Designing a minibinder for NusB

The target is the transcription antitermination protein NusB from Oenococcus: MNLSRQQIRELSFQAIFALEVNSEQDRTLLKSTLFQQNTRDDYFDELVDGVVAVHKELEAQYEPFLKDDWSYDRISKTANVALQIGLFELTQRIDIPNKVSLDQATELAKNFGDDSDGKFVNGVLAHFVS

The starting binder has 68 residues: MKLEFSEEEKEIIIKIHEEAQKRGGKTLTKEDAKKLRKIISKFFPKSSLKNPKKLIKIFGIVAALVIR

Predicted starting complex, target first:
Amino acid sequence: MNLSRQQIRELSFQAIFALEVNSEQDRTLLKSTLFQQNTRDDYFDELVDGVVAVHKELEAQYEPFLKDDWSYDRISKTANVALQIGLFELTQRIDIPNKVSLDQATELAKNFGDDSDGKFVNGVLAHFVS
Amino acid sequence: MKLEFSEEEKEIIIKIHEEAQKRGGKTLTKEDAKKLRKIISKFFPKSSLKNPKKLIKIFGIVAALVIR
Repeated sequence: MNLSRQQIRELSFQAIFALEVNSEQDRTLLKSTLFQQNTRDDYFDELVDGVVAVHKELEAQYEPFLKDDWSYDRISKTANVALQIGLFELTQRIDIPNKVSLDQATELAKNFGDDSDGKFVNGVLAHFVS
Repeated sequence: MKLEFSEEEKEIIIKIHEEAQKRGGKTLTKEDAKKLRKIISKFFPKSSLKNPKKLIKIFGIVAALVIR
């Protein structure tokens, strides 16, 4: 096992972020740039391809839980991608405990943004794990 | 605000990526980190860019955007 599940989430975060900025990007070149070697990983492919394919549907699901003083376009891209990965796991990977998906999405937001991004992601995703 | 880079900025990013790969892709020199922070500071929180471990993770996104 060469890469941890959380390392794969971080690489997937980087890929999803880039593809949502530029959807026409060559996915093969993107993967080789991120892995620094031509390593294939099934979970990376599932997260990246799955999230990008349905990111608008994911966004629509959590939009109602954004606070009154927030609009969708005020949410940082970092927090938004972390929410998409977290919600994708919560809805598509029943084999992953809900608390794990929530905690790891919070950590993605903190690792690529700041503590406020993490608190925001945690608060929004909590609506989905009651 | 769009994540867009001038041609000069792209060339700097590409050079930083190439040099980082020679060291296994896990570290940036102090000089390269300073150059990178200047280019991307308007897109990412300063607190994240000060942390070397976060900076290298954010650089992964930046490299992915520039290298097509």

All structures and binding effects here are predicted by computer, and none is an experimental finding.

The site on the target is mostly helical. Phe13, Phe17, Ala18, Val21, Leu30, Leu34 and Phe112 offer nonpolar surface, alongside polar Glu10, Gln14, Gln25, Thr33 and Gln36 and the backbone from Lys110 to Gly113. The binder meets it mainly with helix 4. Every swap is in the binder, and each step starts from, and is compared with, the best design so far.

Step 1. Problem: Arg68, at the binder's tail, grazes target Asn22 and Leu29. Does swapping Arg68 to Glu improve or worsen predicted binding? Solution: Neither; it looks neutral and is not kept. Glu still brushes Leu29, while binder Ala64 loses its backbone hydrogen bond to target Gln25. Charge probably matters little at such a peripheral position.

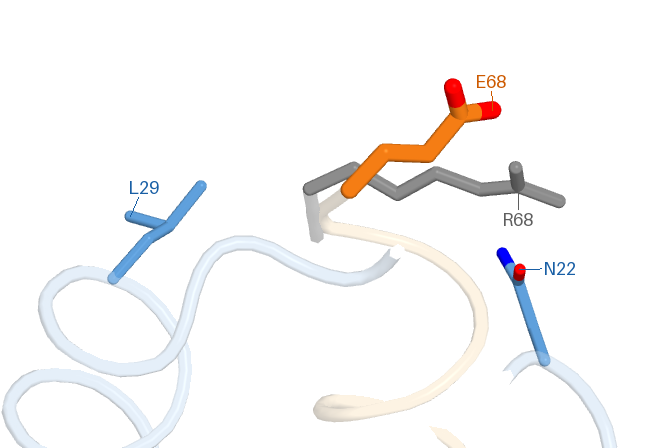
Arg68 to Glu near target Asn22 and Leu29, with the old side chain gray, the new one orange and target residues blue. Here and below, any dashes link polar atoms that lie close in one sampled model; the text follows the consensus of the predictions, so the two can differ.

Step 2. Problem: Lys54, in helix 4, hydrogen-bonds to the backbone of target Lys110 and Gly113 and rests against Asn111. Is Lys54 to Ile a predicted improvement? Solution: No, it is a large step backward, with no reliable bound arrangement. Ile has no side-chain donor, so it presumably leaves those backbone carbonyls without a partner.

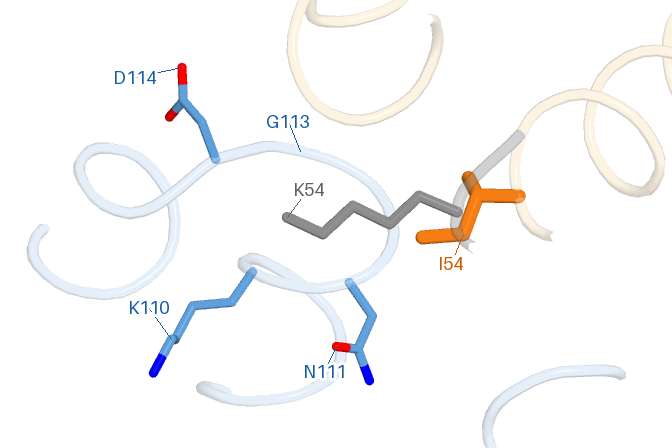
Lys54 to Ile, with target Lys110, Asn111, Gly113 and Asp114.

Step 3. Problem: Leu3, in a loop, lies against target Phe17 and Val21, Ile58 in helix 4 grazes Phe112, and Arg68 skims Asn22 and Leu29. Do Leu3 to Ile, Ile58 to Asp and Arg68 to Phe together damage predicted binding? Solution: They do, severely, and the binder can no longer be placed with confidence. A carboxylate beside the target's Phe112 ring is a plausible cost, but this step cannot separate the swaps.

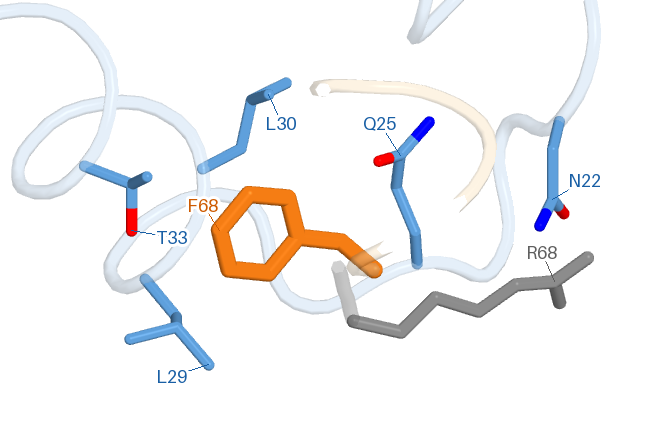
Arg68 to Phe, with target Asn22, Gln25, Leu29, Leu30 and Thr33.

Step 4. Problem: Ala64, in helix 4, hydrogen-bonds through its backbone to target Gln25. Is the binder improved by Ala64 to Arg? Solution: It appears not; predicted binding is far worse, and no convincing complex forms. The position faces target Ala18, Leu30 and Leu34, probably poor company for a long, charged side chain.

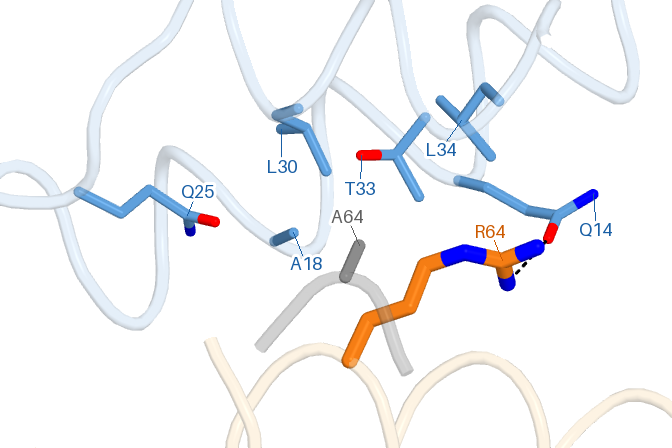
Ala64 to Arg, with target Gln14, Ala18, Gln25, Leu30, Thr33 and Leu34.

Step 5. Problem: Ile61, in helix 4, nestles among target Phe13, Gln14, Phe17 and Phe112. Is Ile61 to Leu bad news for predicted binding? Solution: Yes, very bad news, and the binder's placement becomes uncertain. Leu has the same volume but branches farther from the backbone, which suggests that this aromatic pocket selects for shape.

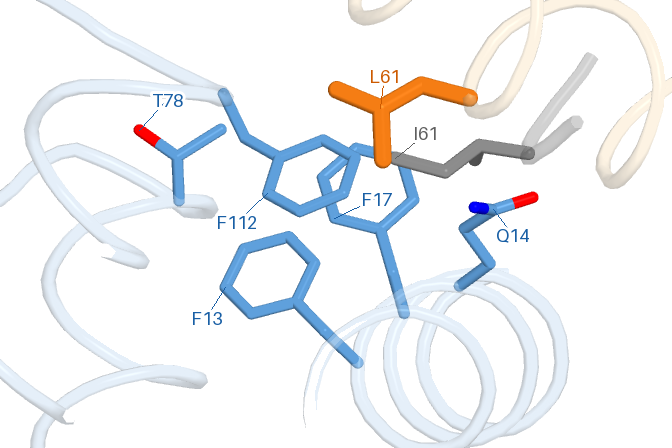
Ile61 to Leu, with target Phe13, Gln14, Phe17 and Phe112.

Step 6. Problem: Take the same Ile61, among the same target rings. Is the Ile61 to Thr variant predicted to bind more strongly? Solution: No, far more weakly, again without a dependable complex. Thr branches where Ile does, but it is smaller and polar, so it probably underfills the pocket and buries a hydroxyl.

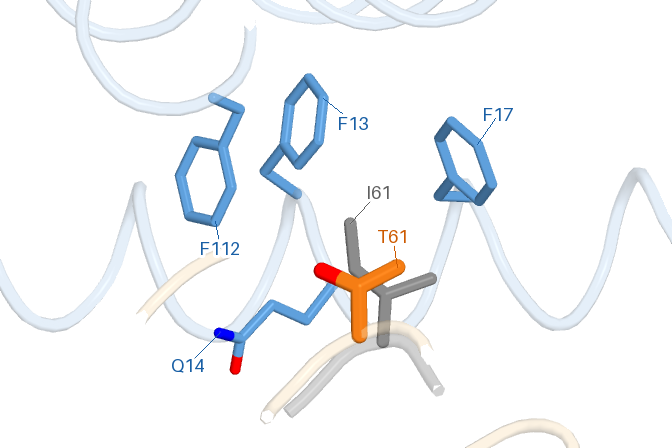
Ile61 to Thr, with target Phe13, Gln14, Phe17 and Phe112.

Step 7. Problem: Leu3 lies against target Phe17 and Val21. Does Leu3 to Ile, on its own, improve or worsen predicted binding? Solution: It improves it, and Ile3 is carried forward. Its partners are unchanged, so the contacts do not explain the gain. The loss in step 3 now seems to stem from the other swaps or their combination.

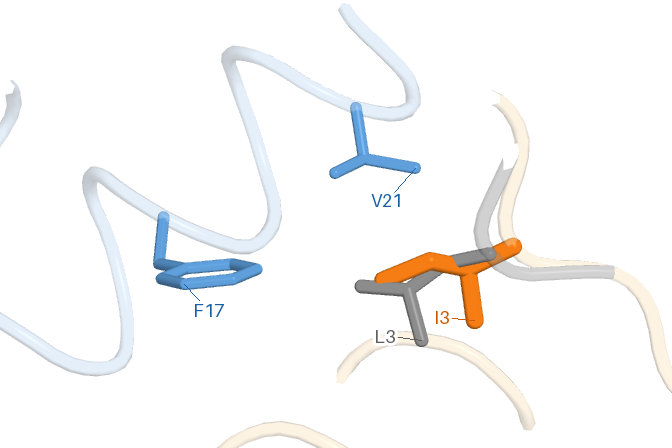
Leu3 to Ile, with target Phe17 and Val21.

Step 8. Problem: Ile58 only grazes target Phe112. Is Ile58 to Trp a predicted improvement on the best design so far? Solution: No, it is a step backward. Trp reaches target Phe17 and Phe112 and hydrogen-bonds to the Phe112 backbone, as binder Ser48 now does too. But binder His17 leaves target Thr33, and Ala64 loses its bond to target Gln25. The large ring may push the binder out of position.

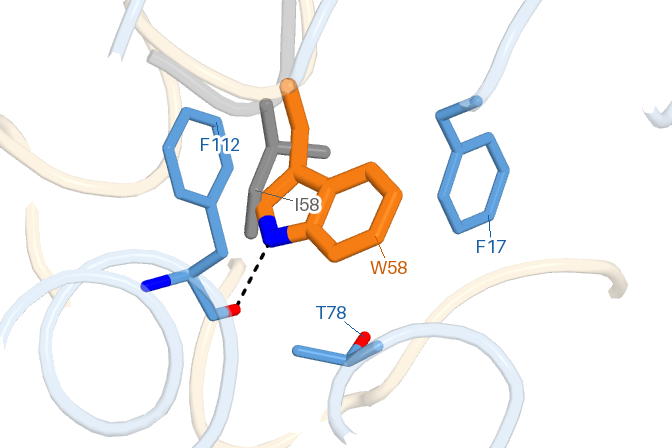
Ile58 to Trp, with target Phe17, Thr78 and Phe112.

Step 9. Problem: Gly60, in helix 4, lies just within reach of target Gln14 and Leu34. Does Gly60 to Ile damage predicted binding? Solution: It does; binding is expected to suffer. Ile presses on both residues, but binder His17 and Ile67 lose target Thr33, and binder Gln21 loses its hydrogen bond to target Gln36. The added bulk may wedge the surfaces apart.

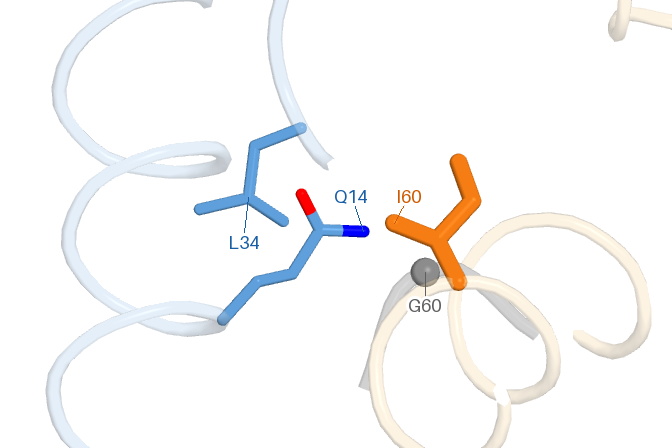
Gly60 to Ile, with target Gln14 and Leu34.

Step 10. Problem: Ser48, in helix 3, hydrogen-bonds to the backbone of target Gly113. In helix 4, Ala63 skims target Thr33 and Ala64 bonds to Gln25. Is the binder improved by Ser48 to Gln, Ala63 to Ile and Ala64 to Leu together? Solution: It appears so; predicted binding improves, and all three are kept. Gln48 trades the hydrogen bond for contact with target Phe112 and Gly113, while Ile63 still only skims Thr33. Leu64 settles among target Gln14, Ala18, Leu30, Thr33 and Leu34, though binder His17 loses Thr33. Filling that largely nonpolar hollow is an attractive explanation, but no swap is tested alone.

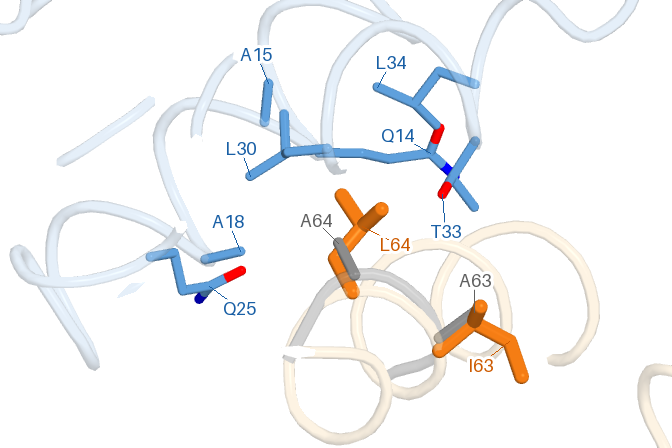
Ala64 to Leu and Ala63 to Ile, with target Gln14, Ala18, Leu30, Thr33 and Leu34.

Step 11. Problem: Met1 brushes target Lys77, and Ile56 has no lasting target contact. Lys57, in helix 4, forms a salt bridge with target Glu10, bonds through its backbone to Gln14 and leans on Asn111 and Phe112. Are Met1 to Trp, Ile56 to Leu and Lys57 to Thr together bad news for predicted binding? Solution: Yes, very bad news. Trp1 rests on target Lys77 and Leu56 makes no regular contact. Thr57 keeps only Phe112, and binder Lys54 loses target Asn111. The short, branched Thr is a suspect, though the blame cannot be assigned.

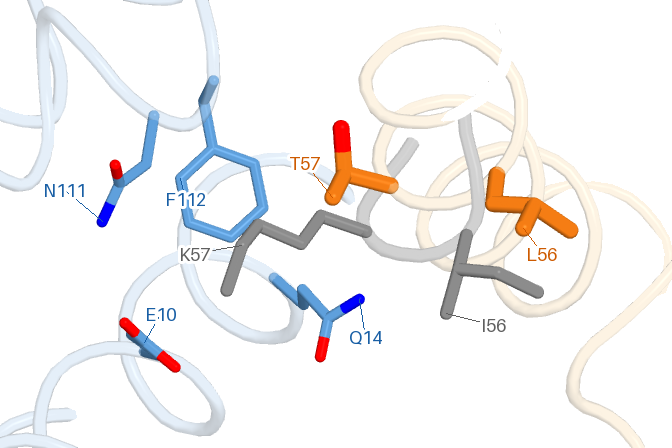
Lys57 to Thr and Ile56 to Leu, with target Glu10, Gln14, Asn111 and Phe112.

Step 12. Problem: His17, in helix 1, now has no stable contact with the target. Is the His17 to Trp variant predicted to bind more strongly? Solution: Yes, and Trp17 is carried forward. It lies against target Thr33, which binder Ile63 now also meets firmly, and binder Gln21 closes on target Gln36. Although binder Ile58 slips from target Phe112, the larger ring probably helps by spanning a gap at the interface's edge.

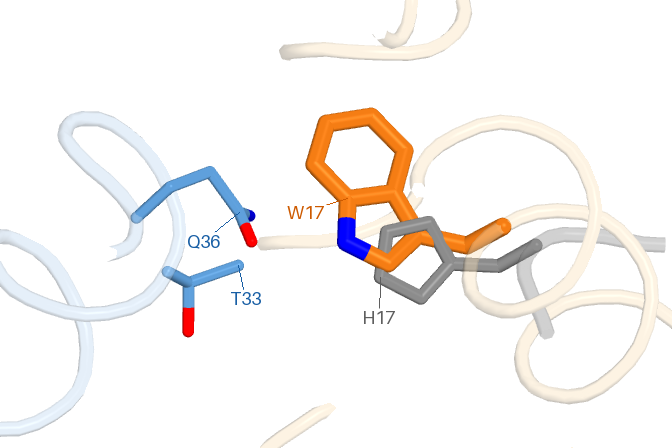
His17 to Trp, with target Thr33 and Gln36.

Step 13. Problem: Ile14 in helix 1 and Ile40 in helix 2 have no lasting target contact, while Lys57 pairs with target Glu10. Do Ile14 to Arg, Ile40 to Leu and Lys57 to Arg together improve or worsen predicted binding? Solution: Neither, and none is kept. Arg14 and Leu40 stay out of the interface. Arg57 reproduces the contacts of Lys, salt bridge included, as one might expect of another long, flexible cation.

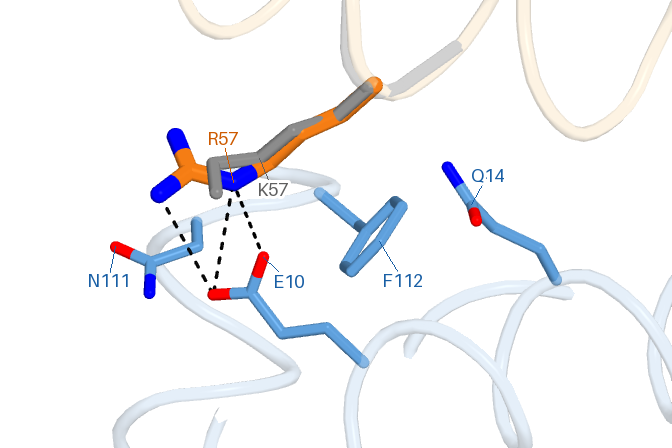
Lys57 to Arg, with target Glu10, Gln14, Asn111 and Phe112.

Step 14. Problem: Lys57 touches target Glu10, Gln14, Asn111 and Phe112. Is Lys57 to Val alone a predicted improvement? Solution: No, it is a step backward. Val keeps Gln14 and Phe112 but loses Glu10 and Asn111. Binder Lys54 also loses target Asn111, and binder Gln21 loses target Gln36. Like Thr, Val is short and branches next to the backbone, probably a poor shape for this spot.

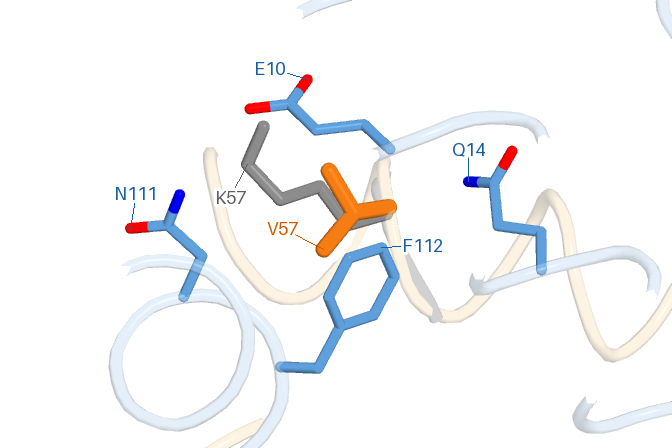
Lys57 to Val, with target Glu10, Gln14, Asn111 and Phe112.

Step 15. Problem: Ile61 sits among target Phe13, Gln14, Phe17 and Phe112. Does Ile61 to Phe damage predicted binding? Solution: It does, severely, leaving no credible bound arrangement. Another ring is probably too much for the pocket. With Leu and Thr also faring badly, the site seems to want the particular size and shape of Ile.

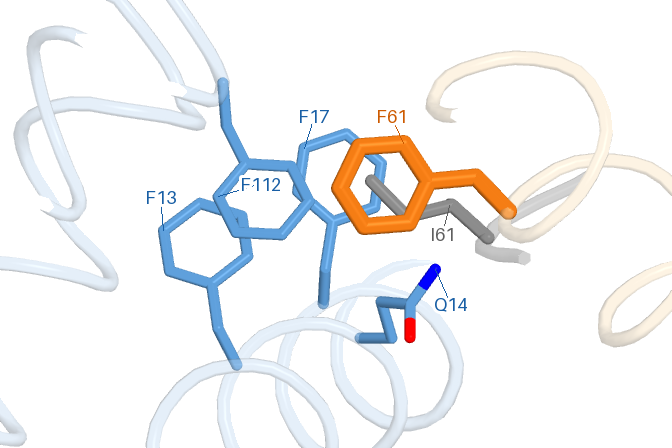
Ile61 to Phe, with target Phe13, Gln14, Phe17 and Phe112.

Step 16. Problem: Lys54 bonds to the backbone of target Lys110 and Gly113 and touches Asn111. Is the binder improved by Lys54 to Arg? Solution: It appears not; predicted binding is about the same, and Lys stays. Arg preserves those interactions and also lies against target Phe112 and Gly113. Set beside Ile, this suggests that a long, positively charged donor is what counts.

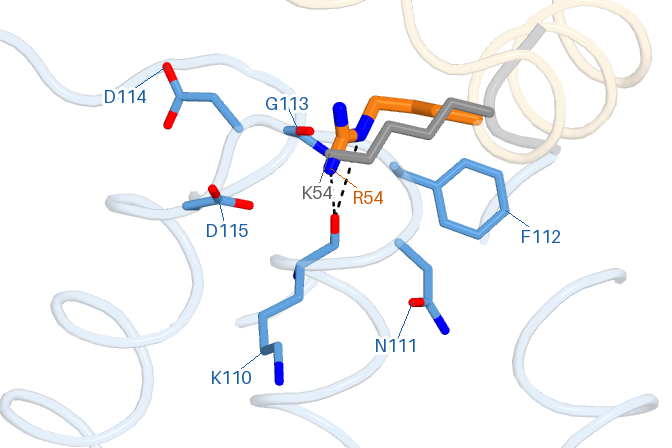
Lys54 to Arg, with target Lys110, Asn111, Phe112 and Gly113.

Step 17. Problem: Lys57 runs past target Asn111 and Phe112 and pairs with Glu10. Is Lys57 to Phe bad news for predicted binding? Solution: Yes, very bad news. Phe touches all three and keeps the backbone bond to target Gln14, but the salt bridge goes, and binder Gln21 loosens against target Gln36. A rigid ring pressed against the Glu10 carboxylate may be costly.

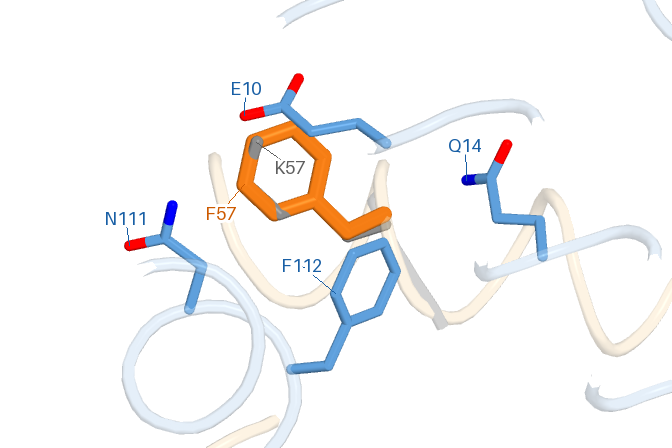
Lys57 to Phe, with target Glu10, Gln14, Asn111 and Phe112.

Step 18. Problem: Gln48 rests against target Gly113. Is the Gln48 to Thr variant predicted to bind more strongly? Solution: No, it appears comparable, and Gln stays. Thr keeps that contact, while small gains and losses elsewhere seem to cancel. This position probably accepts a range of polar side chains.

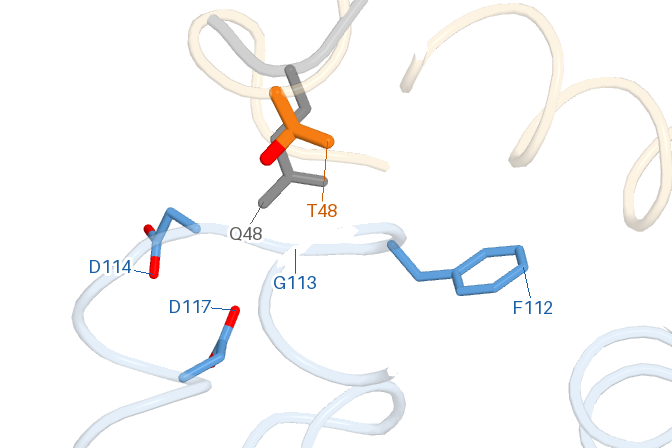
Gln48 to Thr, with target Phe112, Gly113, Asp114 and Asp117.

Step 19. Problem: Lys57 has its salt bridge to target Glu10 and its contacts with Gln14, Asn111 and Phe112. Does Lys57 to Leu improve or worsen predicted binding? Solution: Neither; it looks neutral, and Lys stays. Leu gives up the salt bridge but keeps the rest, so the charge appears dispensable. What Lys, Arg and Leu share is a nonaromatic chain, unbranched next to the backbone, that reaches both Asn111 and Phe112.

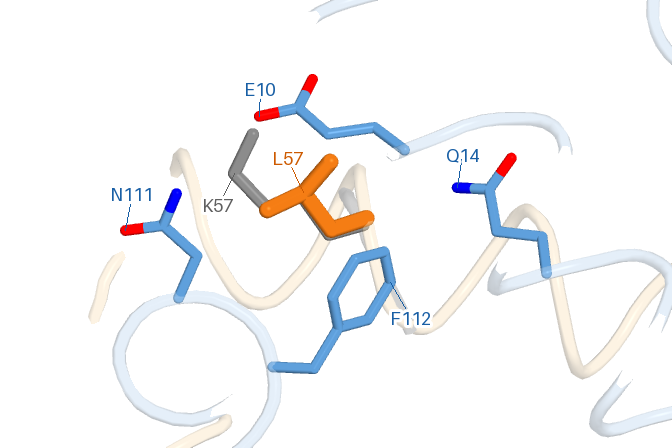
Lys57 to Leu, with target Glu10, Gln14, Asn111 and Phe112.

The best design overall comes from step 12 and carries Leu3 to Ile, His17 to Trp, Ser48 to Gln, Ala63 to Ile and Ala64 to Leu. It is predicted to bind far better than the start, with a confidently modelled interface.

Its sequence is: MKIEFSEEEKEIIIKIWEEAQKRGGKTLTKEDAKKLRKIISKFFPKSQLKNPKKLIKIFGIVILLVIR

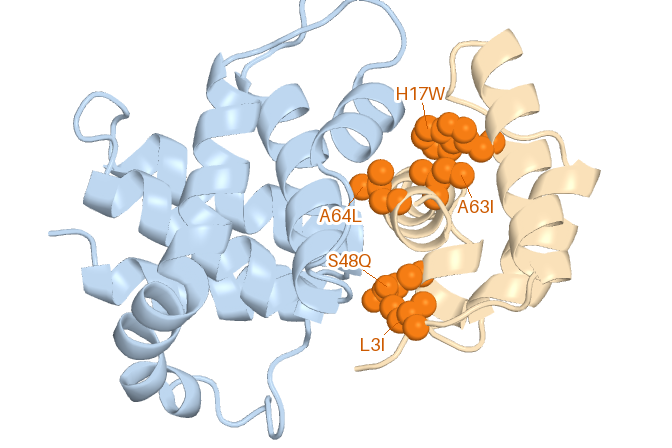
The final complex, with the target pale blue, the binder pale orange and the side chains that differ from the start as orange spheres.

What does this target want? The predictions favor an interface carried by binder helix 4, with Ile61 in the pocket of target Phe13, Phe17 and Phe112, and Lys or Arg at 54 bonding to the target's Lys110 and Gly113 backbone. At binder position 57 they favor Lys, Arg or Leu along target Asn111 and Phe112. Leu64 appears to suit the hollow by target Ala18, Leu30 and Leu34, though it arrives with other swaps. Around the edges, binder Ile3 against target Val21 and binder Trp17 against target Thr33 each help. Binder Phe44 and Leu65 add nonpolar contact but are never varied.

The predictions disfavor Leu, Thr or Phe at binder position 61, Ile at 54, Val or Phe at 57, and Arg at 64. They also warn against Trp at 58 and Ile at 60, where new local contacts come at the expense of others across the interface.